# Nanobody swaps against an Mrr domain protein

The target is a restriction endonuclease type IV Mrr domain-containing protein from the TACK group.

Target sequence: MSCKDANGESVIVQYKRYTSQKVSSPEIQKFIGMMITEYKAKKGIYITTTDFTKPARELAIKHGIELWNGAKIAKLLIEQRKKMQREKSFKPSNLSS

Starting nanobody, numbered sequentially along the chain: QVKLEESGGGSVQAGGSLRLSCAASGHISIIFSMGWFRQVPGKEREGVARIFNIFGLPWYADSVRDRFTISQDNAKNTVYLQMNSLKLEDTAIYYCTLDEIYFFSGFRDERVWGQGTQVTVSS

Modelled complex:
């Protein structure tokens, strides 16, 4: 999936749903290759429901790739739910007592 | 600046159907979620339905579950709310909203809101 960053530059997003397998550095290398050759993009987000191996994380850092593991996904969904709850309970500006 | 263009509102008899559309345009970062809130004037806003675009995950308020369906067209940055089996209590102004997330950052400070679309259900 191709998106934009705050400056309008392309960001390539890949989402891989796994049940138990961690994402390894060869998978990150494949993603980097695709970004450069097919999309000519310098920025990417790799998203998985599980986690990344240490070599995968190290490779991603070197290439400016943002990684979302299962914990990151959960955190973002919780933050989104909190925003919805705040707006759901919005009331006219009258003081409680 | 991101702009939301809403359409599809109107009047319908109870038991009928309407389809709302919301198209995002302008300078858009990464869309995290899009969806609808609704408000009866003088009452609290309530979340209706939302889709988490990257994941394709829908969420629905209990009051609309099984009657409303949210879907997305990523190529058009557009979401649709199919509203079936409409009830009198579904009468409200429906506001499209969009949450963005920045690369290596968090959510933007402000949620983007549409101007609202009236939905009226009559018996």

All structures and binding outcomes here are predicted by computation, not measured in a laboratory.

## Candidate 1

How do the nanobody swaps Phe55 to Leu (CDR2) and Phe104 to Ile (CDR3) fare?

Prediction: The candidate ranks worse than the parent sequence, the best design so far, which stays. Phe55 lay against target Tyr15, Trp68 and Ile73, and Phe104 against target Glu66. With both rings removed, no reliable binding arrangement emerges.

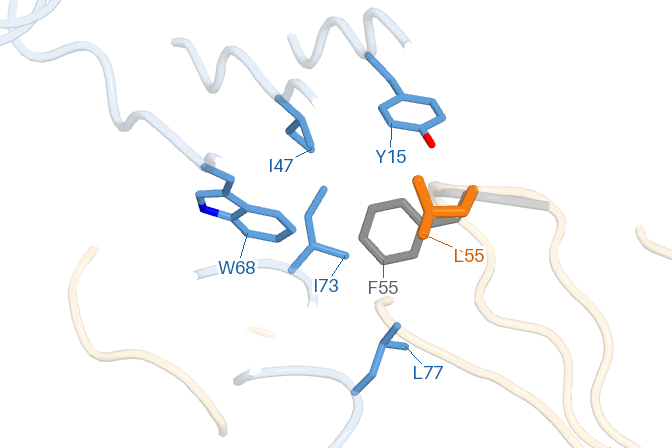
Phe55 to Leu near target Tyr15, Trp68 and Ile73, with the old side chain gray, the new orange and target residues blue. Each close-up shows one of several predicted models, with close polar atoms joined by dashes; only those that persist from model to model count as bonds in the text.

## Candidate 2

What follows from Arg50 to Ser (CDR2), Phe55 to Met and Phe107 to Pro (CDR3)?

Prediction: The modelled interface improves, making this the parent sequence. Ser50 keeps target Met84 and adds a hydrogen bond to Gln80. Met55 retains target Tyr15 and Ile73 but leaves Trp68, while Pro107 touches target Glu79 as well as Leu76.

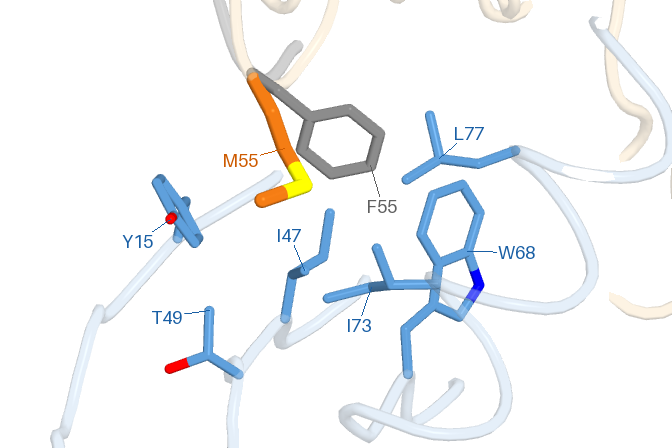
Phe55 to Met near target Tyr15, Trp68 and Ile73.

## Candidate 3

Does Phe52 to Gly (CDR2) help alongside Phe104 to Tyr?

Prediction: The pair scores below the parent sequence. Phe52 covered target Leu76 and Leu77, whereas glycine only grazes Leu77. The nanobody shifts, and Tyr104 trades the backbone hydrogen bond to target Glu66 for a bond to Gly44.

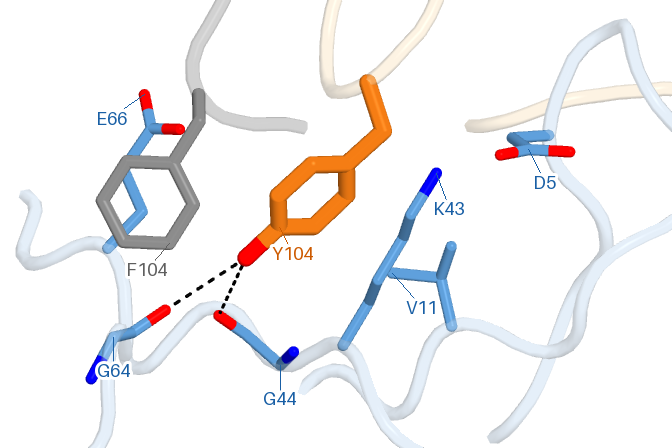
Phe104 to Tyr near target Lys43, Gly44 and Glu66.

## Candidate 4

What about Ile51 to Trp (CDR2) with Phe104 to Val?

Prediction: This ranks far worse. Ile51's backbone bonded to target Gln80, and Phe104 lay along target Gly64, Ile65 and Glu66. The candidate cannot be placed reliably, and either swap could be responsible.

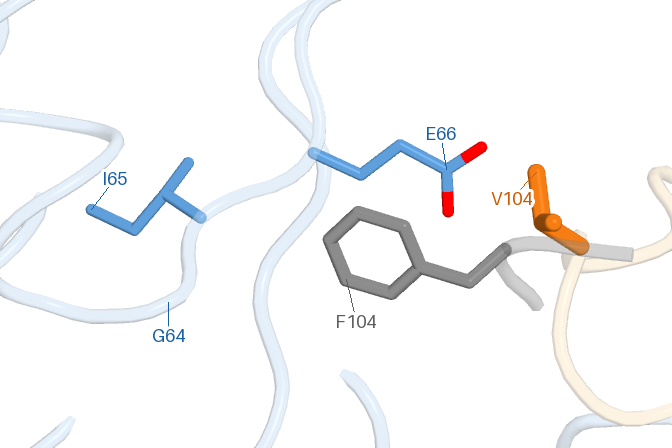
Phe104 to Val beside target Gly64, Ile65 and Glu66.

## Candidate 5

How does Phe52 to Asn fare alone?

Prediction: A weaker binder is expected. Asn52 keeps target Leu77 but loses Leu76, and the nanobody's Ser50 stops bonding to target Gln80. A small polar amide probably covers these leucines less well than a ring.

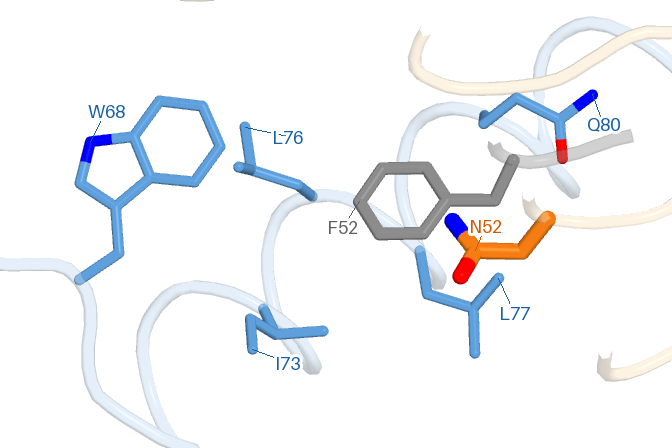
Phe52 to Asn near target Leu76, Leu77 and Gln80.

## Candidate 6

What happens with His27 to Thr (CDR1), plus Ile54 to Leu and Pro58 to Tyr (CDR2)?

Prediction: The candidate scores far below the parent sequence, with no dependable placement. Ile54 rested on target Ile47 and Trp68, His27 only brushed the target, and Pro58 had no lasting contact. These contacts do not explain so large a drop.

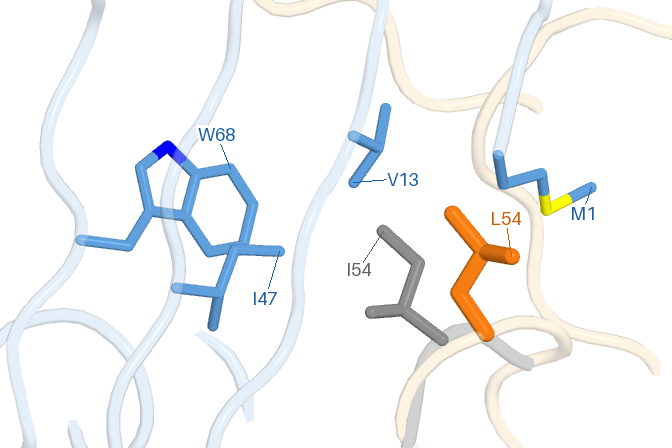
Ile54 to Leu near target Ile47 and Trp68.

## Candidate 7

What does reversing a CDR3 charge, Arg111 to Asp, do?

Prediction: The modelled interface deteriorates. Arg111 formed a salt bridge with target Glu87 and a hydrogen bond to the Lys83 backbone. Asp111 holds neither, plausibly because it is short and shares Glu87's negative charge.

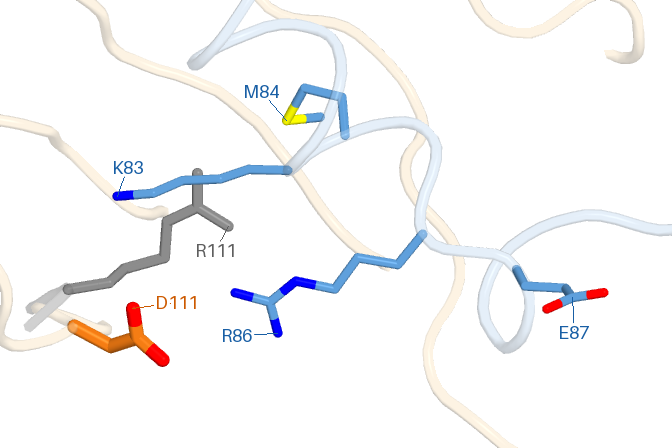
Arg111 to Asp near target Lys83 and Glu87.

## Candidate 8

Do Ser29 to Arg and Ile30 to Tyr (CDR1), with Phe103 to Trp (CDR3), help?

Prediction: Together they rank worse. Tyr30 reaches beyond target Cys3 to Val11, Val13 and Ile45, and Arg29 bonds to target Ala6 instead of Lys4. However, Trp103 loses target Gly44 and Glu66, and neighbouring Phe104 leaves target Gly64 and Ile65, possibly through crowding.

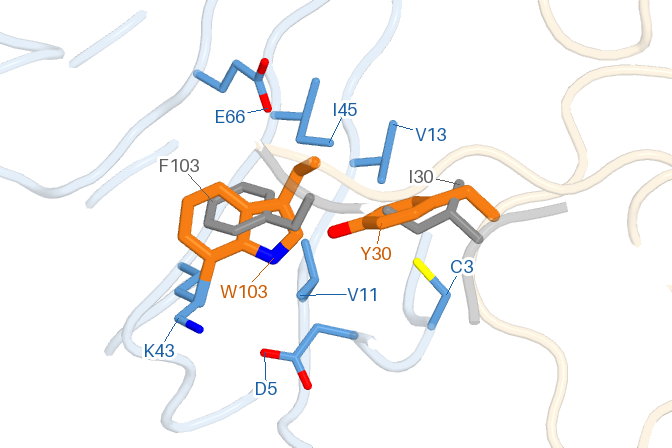
Phe103 to Trp and Ile30 to Tyr near target Cys3, Val11 and Ile45.

## Candidate 9

How do Pro107 to Met and Arg111 to Ser compare?

Prediction: They score about level with the parent sequence, which stays. Ser111 gives up the salt bridge to target Glu87. Met107 keeps target Leu76 and exchanges Glu79 for Gln80, while the nanobody's Phe32 gains target Trp68 and Leu77, perhaps compensating.

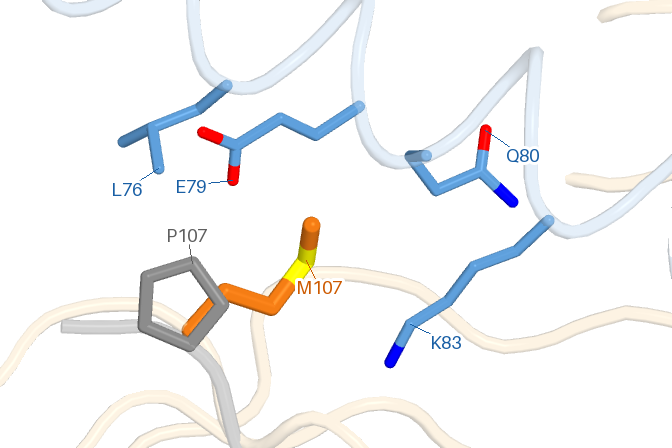
Pro107 to Met near target Leu76, Glu79 and Gln80.

## Candidate 10

What comes of Ser33 to Ala (CDR1), Ile101 to Phe (CDR3) and Phe104 to Val?

Prediction: This is expected to be a weaker binder. Ala33 lacks the hydroxyl that bonded to target Gln80, and Val104 loses steady contact with the target. Phe101 keeps target Trp68 but exchanges Leu76 for Ile45.

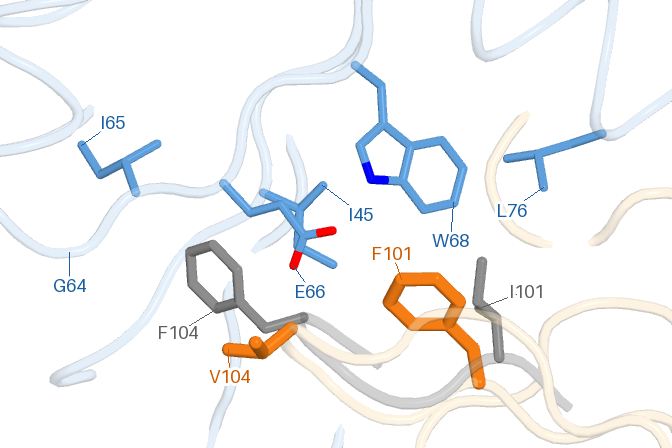
Phe104 to Val and Ile101 to Phe near target Ile45, Glu66 and Trp68.

## Candidate 11

Where do Phe52 to Gln, Ile54 to Met and Phe103 to Lys lead?

Prediction: The ranking is essentially unchanged, so the parent sequence stays. Gln52 loosens from target Leu76 and Leu77, and Lys103 abandons the patch around target Val11. The nanobody shifts, moving Met54 from target Ile47 and Trp68 to Met1 and Val13, which may offset the losses.

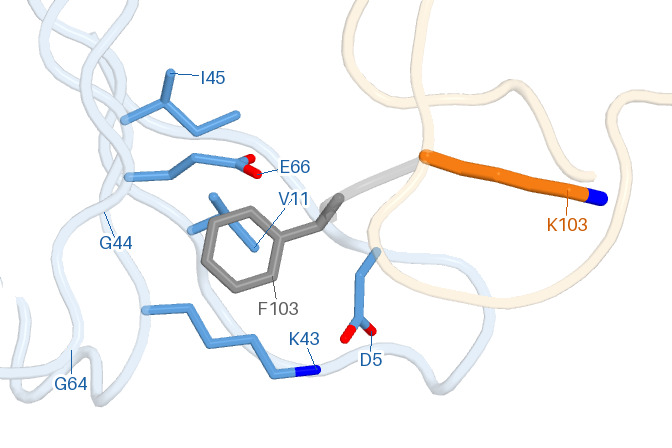
Phe103 to Lys near target Val11, Ile45 and Glu66.

## Candidate 12

What if Ser50 to Arg restores the starting residue?

Prediction: It ranks worse. Arg50 still touches target Met84 but loses serine's hydrogen bond to Gln80, although the nanobody's Asp99 gains one. This suggests that Ser50 contributed to candidate 2's gain.

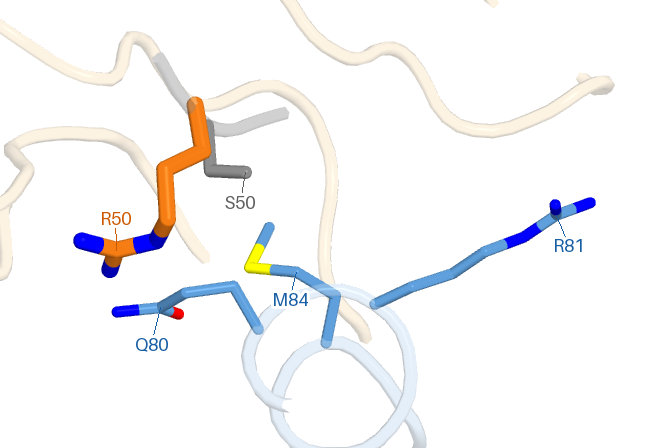
Ser50 to Arg near target Gln80 and Met84.

## Candidate 13

How do Phe32 to Trp (CDR1), Ser33 to Tyr and Ser50 to Trp fare?

Prediction: The modelled interface deteriorates sharply, leaving no trustworthy arrangement. Both serines hydrogen-bonded to target Gln80, which Phe32 also touched. Larger rings probably cannot all fit against this helix.

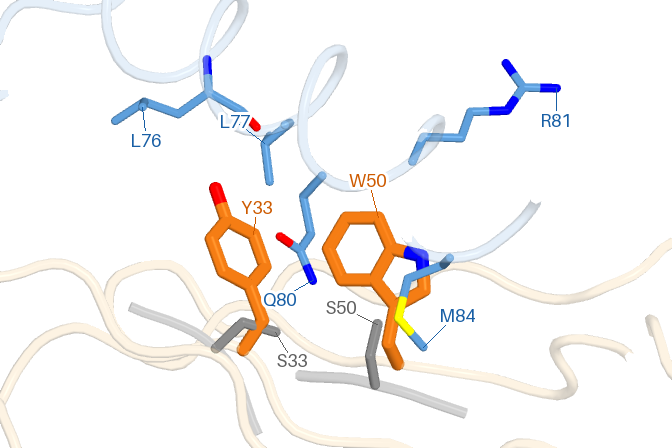
Ser50 to Trp and Ser33 to Tyr around target Gln80 and Met84.

## Candidate 14

What does Phe103 to Pro do alone?

Prediction: It scores above the parent sequence and replaces it. Phenylalanine spanned target Val11, Lys43, Gly44, Ile45 and Glu66, whereas proline touches just Cys3 and Val11. The nanobody's Tyr102 gains target Asp5, so proline's rigidity may help by shaping CDR3.

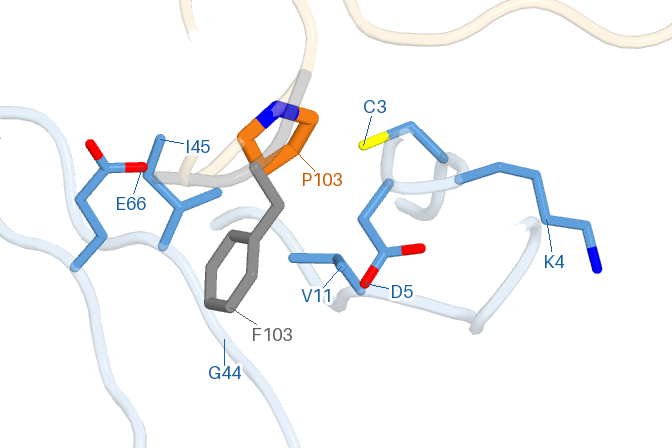
Phe103 to Pro near target Cys3, Asp5 and Val11.

## Candidate 15

Do Phe104 to Tyr and Arg111 to Tyr help?

Prediction: The pair ranks worse. Tyr104 keeps phenylalanine's contacts and adds hydrogen bonds to the backbone of target Gly44 and Gly64. Tyr111 still touches target Glu87 but cannot form a salt bridge, a loss that may outweigh those additions.

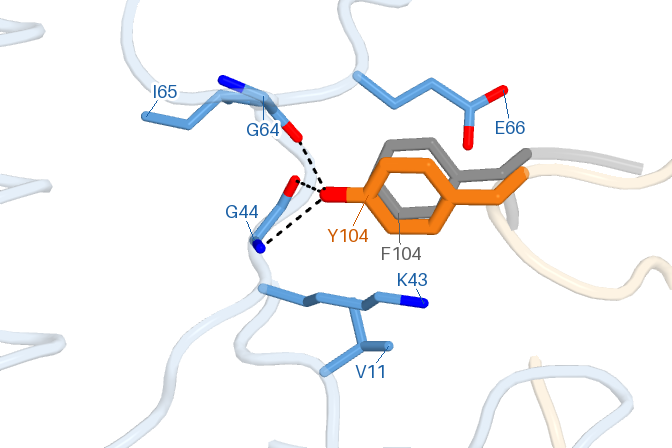
Phe104 to Tyr near target Gly44, Gly64 and Glu66.

## Candidate 16

How does Ser50 to Arg fare with Pro103 in place?

Prediction: Again, a weaker binder is expected. The nanobody shifts and Arg50 reaches target Phe90 as well as Met84, but serine's bond to Gln80 disappears. A short side chain seems to fit better here.

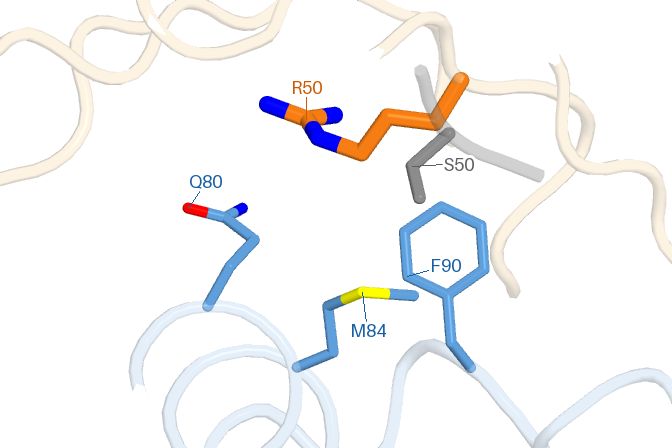
Ser50 to Arg near target Gln80, Met84 and Phe90.

## Candidate 17

What follows from Asn53 to Thr (CDR2) and Glu100 to Gln (CDR3)?

Prediction: The candidate ranks better and becomes the parent sequence. Neither position holds a steady target contact before or after, so the effect is probably indirect. In CDR1, His27 and Ile28 gain hydrogen bonds to the backbone of target Asp5 and Lys4, respectively.

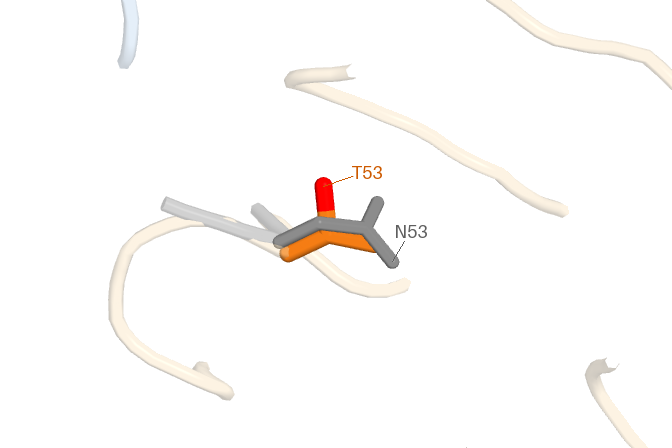
Asn53 to Thr, with no target residue close enough to draw.

## Candidate 18

What does Phe32 to Asn do?

Prediction: It scores far below the parent sequence. Phe32 sat against target Leu76 and Gln80, whereas Asn32 makes no lasting contact. CDR1 also loses its hydrogen bonds to target Lys4 and Asp5, suggesting that the ring anchors the loop.

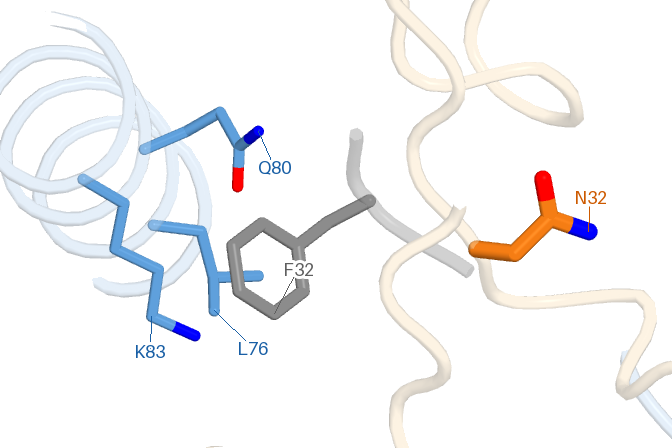
Phe32 to Asn near target Leu76 and Gln80.

## What the predictions favor

Candidate 17 is the best overall and ranks far better than the start, carrying Ser50, Thr53, Met55, Gln100, Pro103 and Pro107.

Final sequence: QVKLEESGGGSVQAGGSLRLSCAASGHISIIFSMGWFRQVPGKEREGVASIFTIMGLPWYADSVRDRFTISQDNAKNTVYLQMNSLKLEDTAIYYCTLDQIYPFSGPRDERVWGQGTQVTVSS

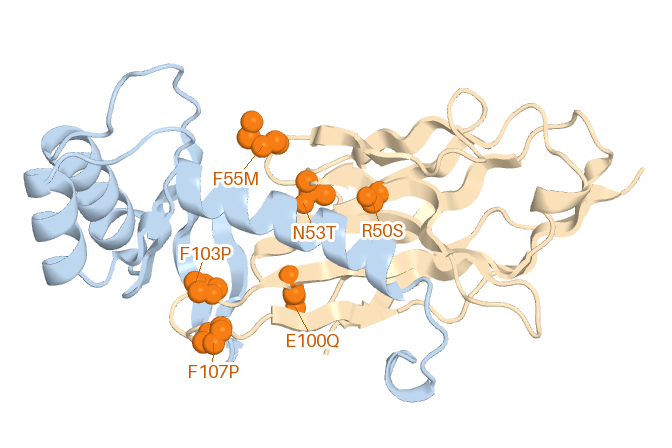
The final complex, with the target pale blue, the nanobody pale orange and side chains differing from the start as orange spheres.

Along the target helix bearing Leu76, Leu77 and Gln80, the predictions favor phenylalanine at nanobody positions 32 and 52, with small hydroxyl side chains at 33 and 50 bonding to Gln80. Further along, they favor a positive Arg111 opposite target Glu87, although one combination tolerates serine.

Around target Trp68 and Ile73, the best design uses the nonpolar Ile54, Met55 and Ile101. Near target Val11 and Glu66, the predictions favor a compact Pro103 beside Phe104, though position 104 was never swapped alone. CDR1 adds hydrogen bonds to the backbone of target Lys4 and Asp5.

They disfavor asparagine at nanobody position 32 or 52, arginine at 50, aspartate at 111, and several bulky rings together around target Gln80.